Designing a minibinder against a Georgenia DUF1330 protein

The binder covers a mostly helical surface of a DUF1330 domain-containing protein from an unclassified Georgenia. Small residues and exposed backbone lie there beside leucines and acidic glutamates. The 94-residue binder meets them with several strands and their loops.

Target sequence: MTTYVIARIREIMDPDRFDEYRTGMPAALAQYGGRYLVRGALEDVAEGGEPERIAVIEFPSREAADTFWNSEEYTALRNLREGATIVQIGIVDGVMPQP

Starting binder: SLNVEYLREALGPVRITRAEAEEGEVVYSIKTADGKPVLYIYLDENGRVSDYFRFPSAKLSKEEAERLIEVLKKAKSEEEVARKLEEIEEELAQ

Predicted complex (target, then binder):
Amino acid sequence: MTTYVIARIREIMDPDRFDEYRTGMPAALAQYGGRYLVRGALEDVAEGGEPERIAVIEFPSREAADTFWNSEEYTALRNLREGATIVQIGIVDGVMPQP
Amino acid sequence: SLNVEYLREALGPVRITRAEAEEGEVVYSIKTADGKPVLYIYLDENGRVSDYFRFPSAKLSKEEAERLIEVLKKAKSEEEVARKLEEIEEELAQ
């Protein structure tokens, strides 16, 4: 089933390293069948909290997401992001899509 | 013609693959034969090299990557970029 990776980027301490990470991510995702569905700031906070950056990545399966997460490509990209941001990242299976 | 000796010395044999990212953006990926990522090379809508991403863990230095990218930026179409990359892959495989 379709699997989603949901990231909340709470703080960016080193924007240059984060930008480098962001440059490599779409190409790395494409190697593993992933793609961004959402990437940006929450401009309209309807309820609760402060605006923050959100990313939603779609993979065709849990296996594809797991393979990407453990890949040499993502390991290198994660190292760019470590220490540069404060993030929470979760992986969740989707529900059955509706026509 | 292409002088690839600096690439051979840094990387040895490589594998080069094509993927399409967001909105049909073409990306060429260079990995070493043992699977270590080296470079992503991005093409614009006209098939010309627009940007690159060098993996920090790659044996290829920033200067060496830029040398390669400058050669590839002379290509005027994706067909020409692909031909140059295929030539590199073949040369490094010997």
């Amino acid at each position: 089933m379709t699997t989603y990776v949901i990231a909340r980027i709470r703080e960016i301490m080193d924007p240059d390293r984060f930008d480098e990470y962001r440059t490599g991510m779409p190409a790395a995702l494409a190697q593993y069948g992933g793609r961004y569905l959402v990437r940006g700031a929450l401009e309209d906070v309807a309820e609760g909290g402060e605006p923050e950056r959100i990313a939603v990545i779609e993979f065709p399966s849990r296996e594809a997401a797991d393979t990407f997460w453990n890949s040499e490509e993502y390991t290198a990209l994660r190292n760019l992001r470590e220490g540069a941001t404060i993030v929470q990242i979760g992986i969740v299976d989707g529900v059955m899509p509706q026509p | 013609s292409l002088n690839v000796e600096y690439l051979r010395e840094a990387l040895g044999p490589v594998r080069i693959t094509r993927a399409e990212a967001e909105e049909g953006e073409v990306v060429y990926s260079i990995k070493t034969a043992d699977g270590k990522p080296v470079l992503y090379i991005y093409l614009d809508e006209n098939g010309r090299v627009s940007d690159y991403f060098r993996f920090p863990s790659a044996k290829l230095s920033k200067e060496e990557a830029e040398r390669l990218i400058e050669v590839l930026k002379k290509a005027k179409s994706e067909e020409e970029v692909a031909r140059k990359l295929e030539e590199i892959e073949e040369e490094l495989a010997q």

All structures and effects on binding described here are computed predictions, and none comes from a laboratory test. Each mutant is compared with the parent, the best design up to that point, which stays in place unless a mutant improves on it. Mutations are always in the binder.

1. What does P56→I do to a loop proline that rests against the target's L80? It is predicted to destabilize the complex severely, leaving no reliable binding pose. Isoleucine is also hydrophobic, so the missing property may be proline's ability to constrain the backbone.

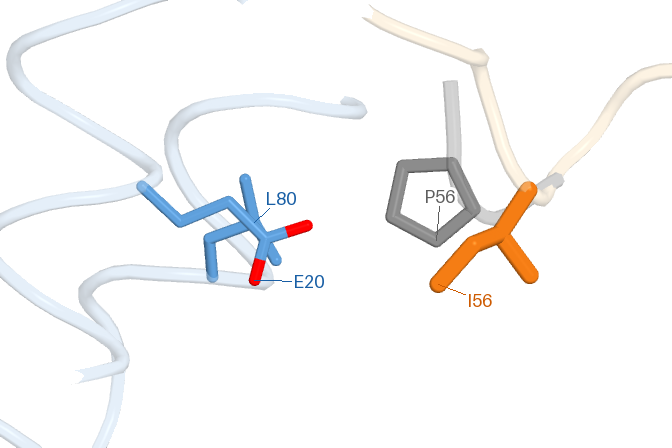
P56→I beside the target's E20 and L80, with the old side chain in gray, the new one in orange and target residues in blue. Here and below, any dashes link polar atoms that lie close in one sampled model; some don't hold up in repeat predictions, and the text doesn't count them.

2. The binder's loop residue E22 lies against the target's P26 and Y36, F55 in strand 4 covers the target's E73 and A76, and the binder's S57 grazes A76. How do E22→F, F55→K and S57→V fare together? They are computed to be highly unfavorable, and the binder cannot be placed with confidence. Trading the ring at 55 for a charge is a plausible cause, though no mutation is tested alone.

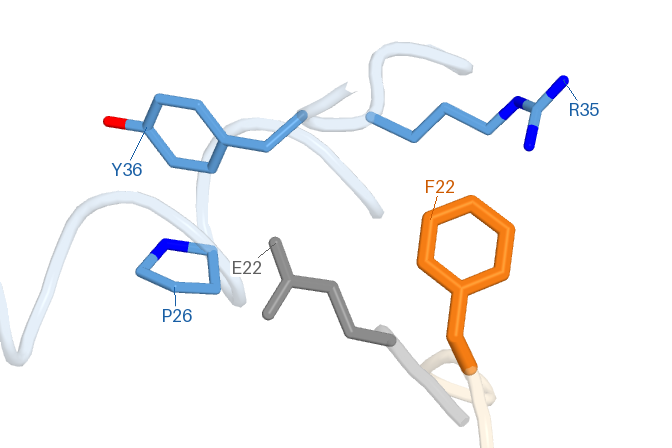
E22→F near the target's P26, R35 and Y36, with the mutant laid onto the parent's pose.

3. F53, in binder strand 4, sits among the target's E20, T23, G24, L77 and L80. What follows from F53→V? The modelled interaction gets much weaker, with no dependable pose. Valine is probably too short to bridge the space between the glycine and the leucines.

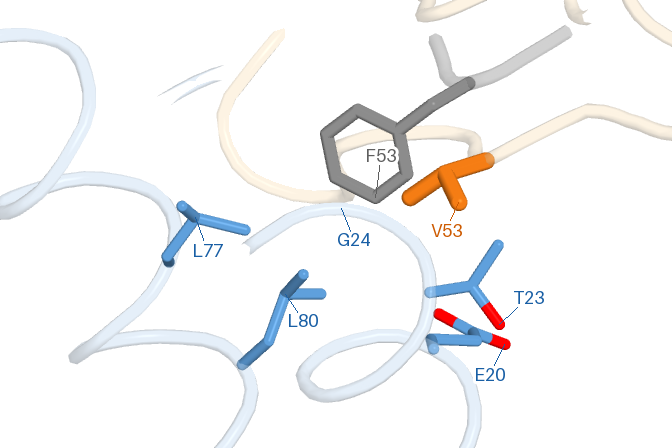
F53→V amid the target's E20, T23, G24, L77 and L80.

4. The binder's loop residue G35 only brushes the target's E72. Does G35→E matter? It is computed to be about neutral. The glutamate makes no lasting contact with the target, which may be why an extra acid near E72 costs nothing apparent.

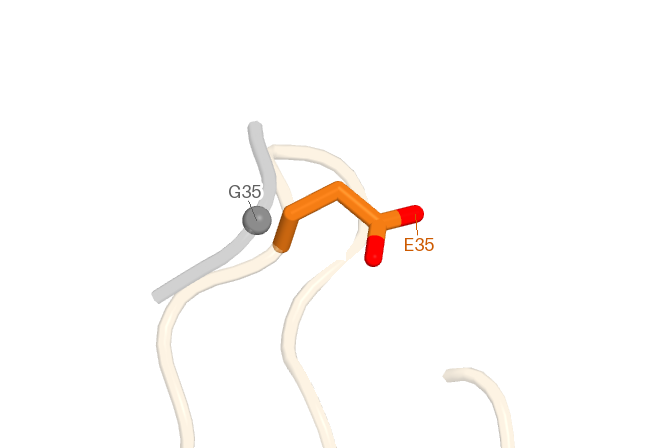
G35→E, with no target residue near enough to be drawn.

5. How does A21→T play out in binder strand 1, where alanine skims the target's P26 and A30? It is expected to help, and this mutant becomes the parent. Threonine packs against P26. Elsewhere, the binder's K36 settles against the target's E72, and its Y42 gains a hydrogen bond to the backbone of the target's A27. The larger, strand-friendly side chain may seat the whole sheet better.

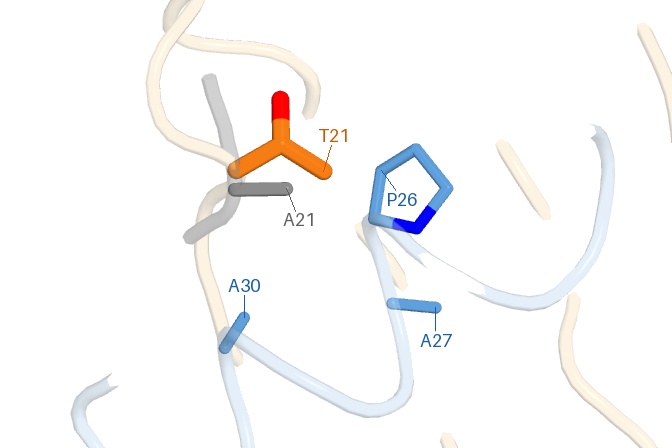
A21→T near the target's P26, A27 and A30.

6. What about Y52→F, F53→Y and F55→T, all in binder strand 4? Y52 hardly reaches the target's T23, F53 fills the site by the target's L77 and L80, and F55 covers its E73 and A76. The set is predicted to destabilize the complex greatly, and no convincing pose emerges. A hydroxyl among the leucines or the loss of the ring at 55 could each be responsible.

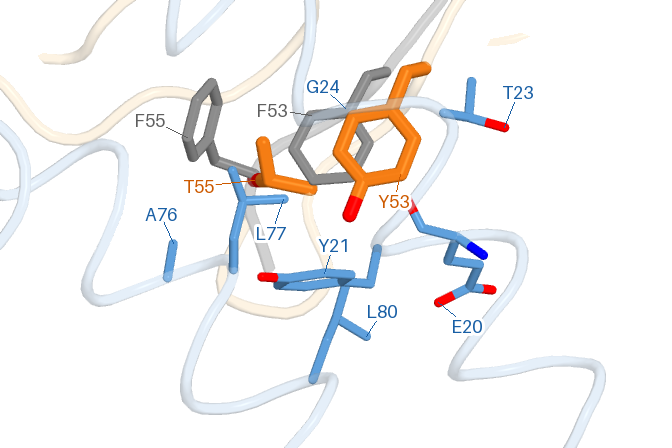
F53→Y and F55→T near the target's T23, G24, A76, L77 and L80.

7. In binder strand 3, Y40 lies over the target's G24, A27 and A28, while Y42 packs against the target's T23 and A27 and hydrogen-bonds to their backbone. With F55 still on the target's E73 and A76, what do Y40→F, Y42→F and F55→L do? The modelled interaction gets weaker. F40 touches A27, A28 and E73, F42 keeps only its packing on A27, and L55 scarcely reaches A76. The binder's F53 also leaves the target's L80, although its T17 gains a hydrogen bond to the target's Q31. The missing hydroxyl at 42 and thinner packing at 55 are likely costs.

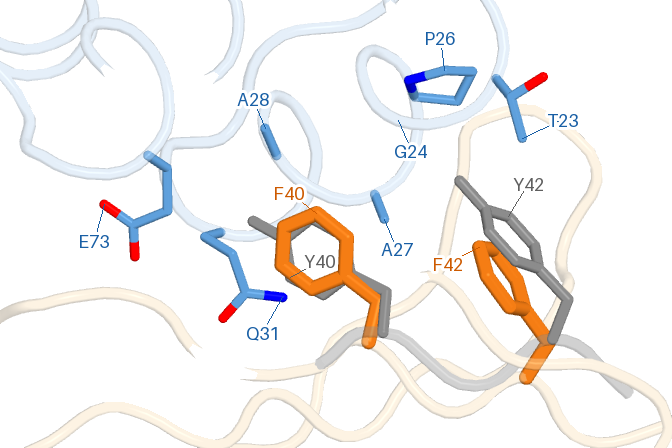
Y40→F and Y42→F near the target's T23, G24, A27, A28 and E73.

8. The binder's K36 forms a salt bridge with the target's E72, Y40 covers the target's G24, A27 and A28, and the binder's D51 grazes the target's T23. Where do K36→R, Y40→Q and D51→T lead? They are expected to hurt badly, with no trustworthy pose. Arginine keeps the positive charge, so simple charge loss is not the explanation, and the blame cannot be divided.

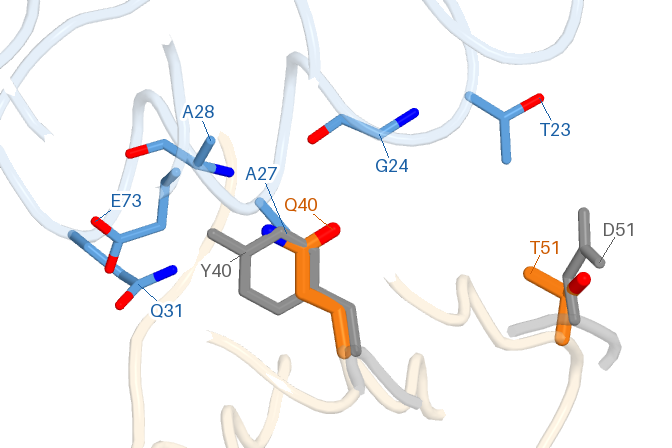
Y40→Q and D51→T near the target's T23, G24, A27 and A28.

9. What does D51→K do alone, at a strand 4 position that only skims the target's T23? It is computed to be unfavorable. Lysine finds no steady partner, the binder's K36 stops packing on the target's E72, and Y42 loses its hydrogen bond to the target's A27. The charge reversal may shift the binder indirectly.

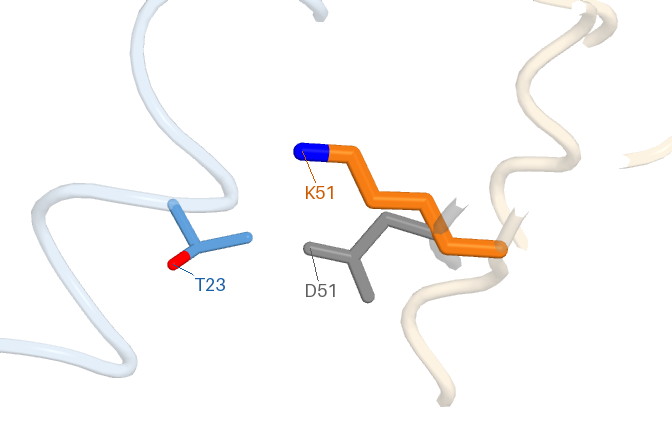
D51→K beside the target's T23.

10. The binder's S29, in strand 2, brushes the target's Q31, K36 pairs with the target's E72, and Y52 grazes the target's T23. What comes of S29→V, K36→D and Y52→Q? The modelled interaction gets far weaker, and the pose becomes uncertain. Aspartate would turn attraction to E72 into repulsion, though the other mutations may contribute.

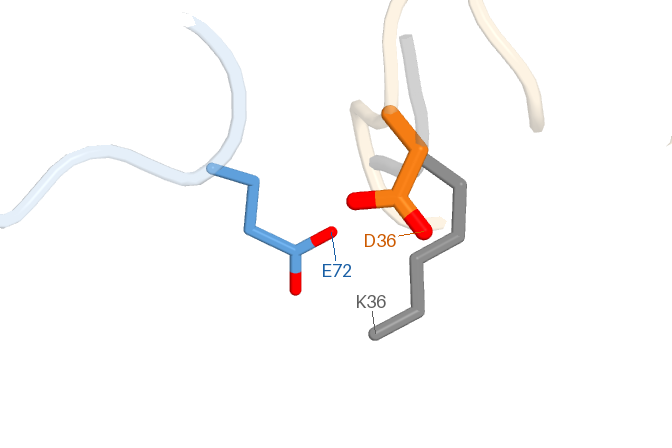
K36→D beside the target's E72, with the mutant laid onto the parent's pose.

11. The binder's E22 now rests on the target's R35 and Y36, its V26 in strand 2 has no steady target contact, and Y40 covers the target's G24, A27 and A28. How do E22→G, V26→P and Y40→Q fare? They are predicted to stabilize the complex, and all pass into the new parent. G22 just brushes R35, the new proline stays off the target, and Q40 packs only on A27, while the binder's Y42 gains packing on the target's P26. These contacts do not explain the gain, which might come from a changed backbone shape. Y40→Q evidently need not cause the collapse seen in mutant 8.

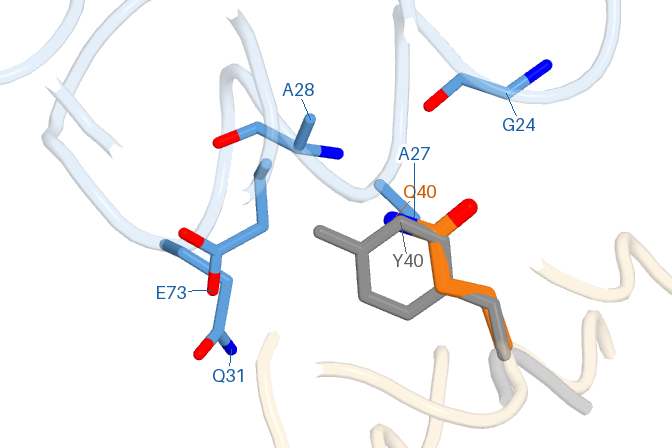
Y40→Q near the target's G24, A27, A28 and Q31.

12. What does D51→E do where the binder's aspartate hardly reaches the target's T23? The modelled interaction is essentially unchanged, so the parent stays. The longer acid does pack against T23, but that contact seems to be worth little.

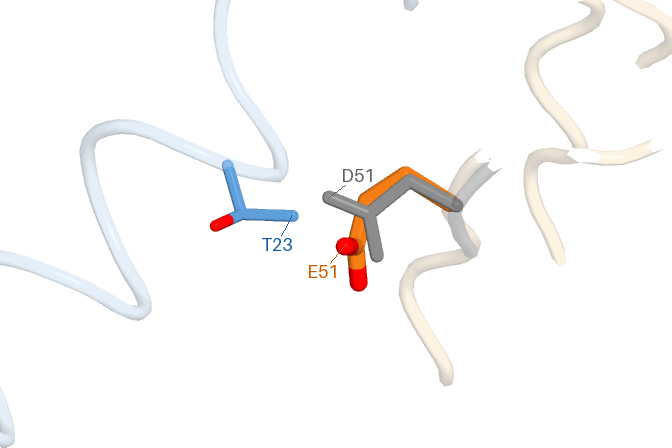
D51→E beside the target's T23.

13. The binder's Y42 packs on the target's P26 and A27 and hydrogen-bonds to the backbone of T23 and A27. What is the effect of Y42→W? It is computed to be strongly unfavorable, leaving no credible pose. Tryptophan is bulkier and lacks the hydroxyl, so it probably cannot reproduce tyrosine's fit against the helix.

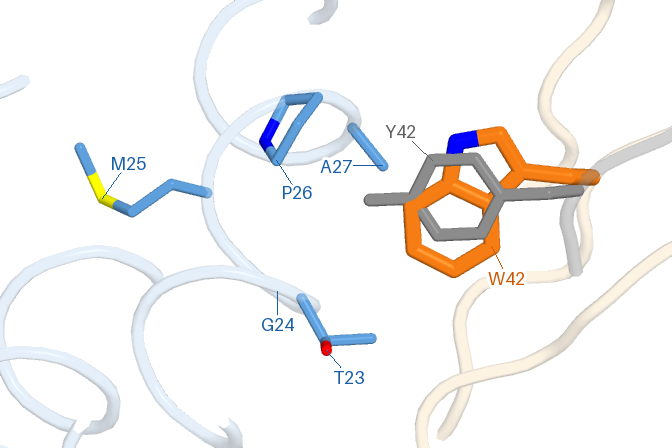
Y42→W against the target's T23, G24, M25, P26 and A27.

14. In binder strand 1, A19 touches the target's A30. What happens with A19→L? The modelled interaction gets stronger, and leucine is carried forward. It keeps the A30 contact and extends to the target's Q31, likely covering surface that alanine is too short to reach.

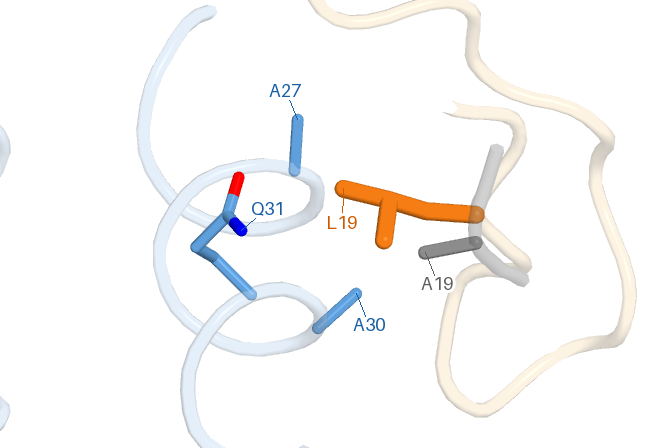
A19→L near the target's A27, A30 and Q31.

15. The binder's loop residue P37 lies on the target's E72 and E73, Y42 packs and hydrogen-bonds along the target's T23 to A27, and P56 skims the target's A76. How do P37→D, Y42→R and P56→K turn out? They are expected to hurt severely, and no pose is reliable. Each is suspect: an acid lands beside acids, and positions 42 and 56 have already fared poorly when changed alone.

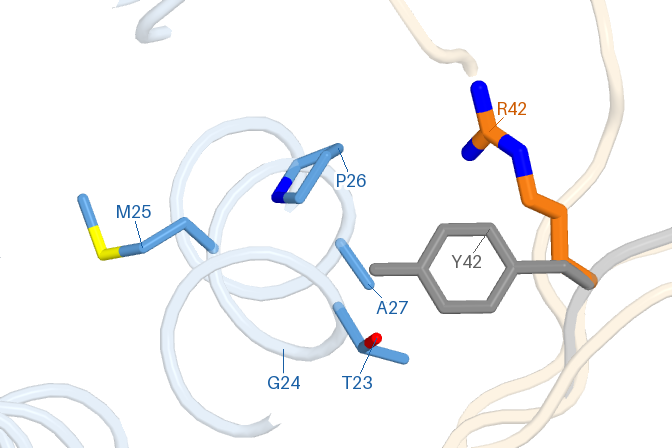
Y42→R near the target's T23, P26 and A27, with the mutant laid onto the parent's pose.

16. The binder's L19 touches the target's A30 and Q31, Q40 touches the target's A27, and Y52 grazes the target's T23. What do L19→V, Q40→L and Y52→P bring? They are predicted to destabilize the complex greatly. Yet V19 and P52 keep the old contacts, L40 adds the target's G24, and the binder's F53 and P56 gain packing on the target's T23 and L80, respectively. The contacts do not account for the loss. Proline may strain strand 4, or leucine may suit position 40 poorly.

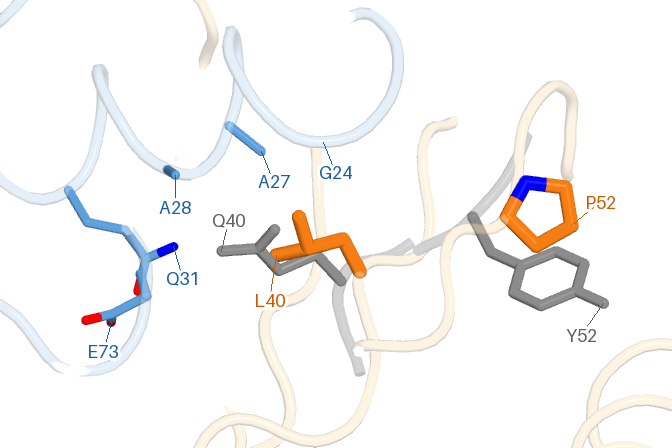
Q40→L and Y52→P, shown with the target's G24, A27, A28 and Q31.

17. The binder's S29 now hydrogen-bonds to the target's Q31. What does S29→A change? It is computed to be roughly neutral and is not kept. Alanine only brushes Q31, but the binder's K31 takes up a hydrogen bond to it, and Q40 bonds to the backbone of the target's G24 and A28. These may offset the loss.

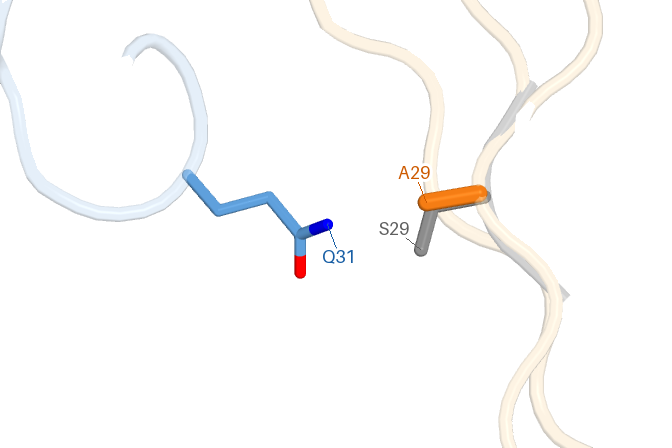
S29→A beside the target's Q31.

18. The binder's loop residue T32 makes no steady target contact, Q40 touches the target's A27, and D51 skims the target's T23. What results from T32→S, Q40→F and D51→N? The set is computed to be favorable and gives the new parent. F40 spreads across the target's G24, A27 and A28, while S32 and N51 contact no more than their predecessors, and the binder's Y42 loses its packing on the target's P26. A flat ring over small residues is an appealing explanation, though this mutant does not isolate it.

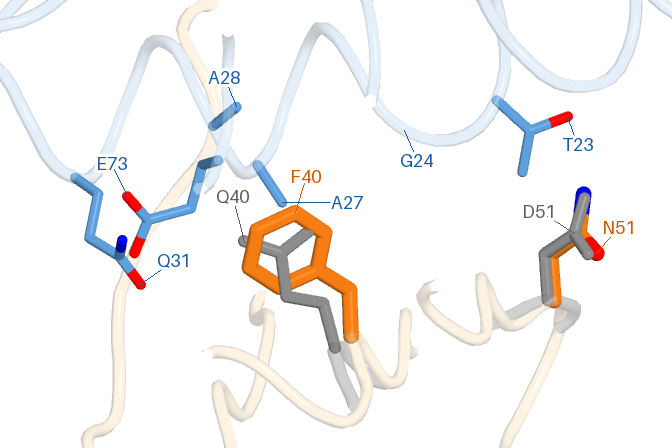
Q40→F and D51→N near the target's T23, G24, A27 and A28.

19. With the binder's F40 lying across the target's G24, A27 and A28, what does F40→L do? The modelled interaction gets much weaker, and leucine retains only A27. Lost coverage cannot be the whole reason, since glutamine was tolerated with that same contact. Leucine's branched, wholly nonpolar shape may fit this shallow surface poorly.

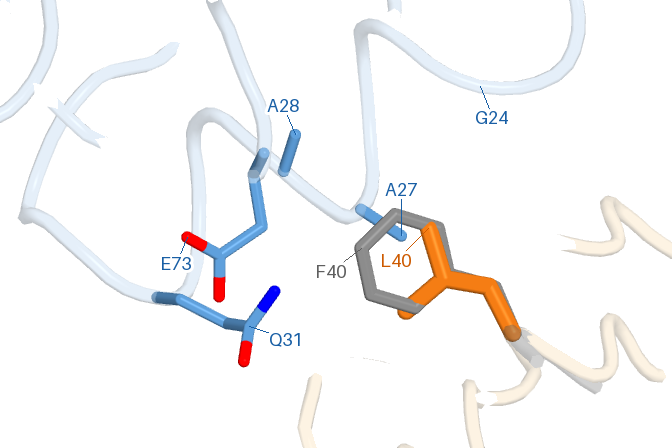
F40→L near the target's G24, A27, A28 and Q31.

The best design overall is mutant 18, which carries A19→L, A21→T, E22→G, V26→P, T32→S, Y40→F and D51→N. Its interface is modelled with confidence, and it is predicted to bind far better than the starting design.

Final binder: SLNVEYLREALGPVRITRLETGEGEPVYSIKSADGKPVLFIYLDENGRVSNYFRFPSAKLSKEEAERLIEVLKKAKSEEEVARKLEEIEEELAQ

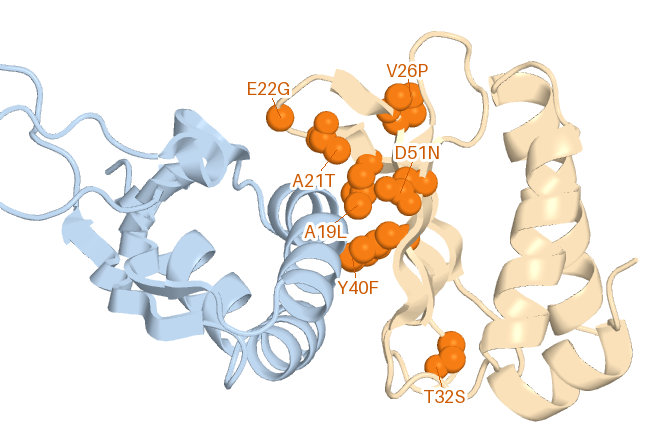
The final complex, with the target in pale blue, the binder in pale orange and side chains that differ from the start as orange spheres.

The predictions favor aromatic rings at the center of this interface. The binder's F53 reaches the target's E20, G24, L77 and L80, and F40 lies over the target's G24, A27 and A28. The binder's Y42 adds a hydroxyl suited to the backbone of the target's T23 and A27. F55 covers the target's E73 and A76, although it is only ever changed alongside other positions.

Around that center, the predictions favor modestly larger side chains in binder strand 1, with L19 on the target's Q31 and T21 on its P26. The best design also keeps the binder's K31 and K36 in salt bridges with the target's E73 and E72, and P37 packed against those acids.

The predictions argue against valine at binder position 53, leucine at 40, tryptophan at 42, lysine at 51 and isoleucine in place of P56. Acids at 36 or 37 and proline at 52 also look risky, on the weaker evidence of combined mutations. An added contact is no guarantee of better predicted binding, and the shape of the side chain appears to matter as much as what it touches.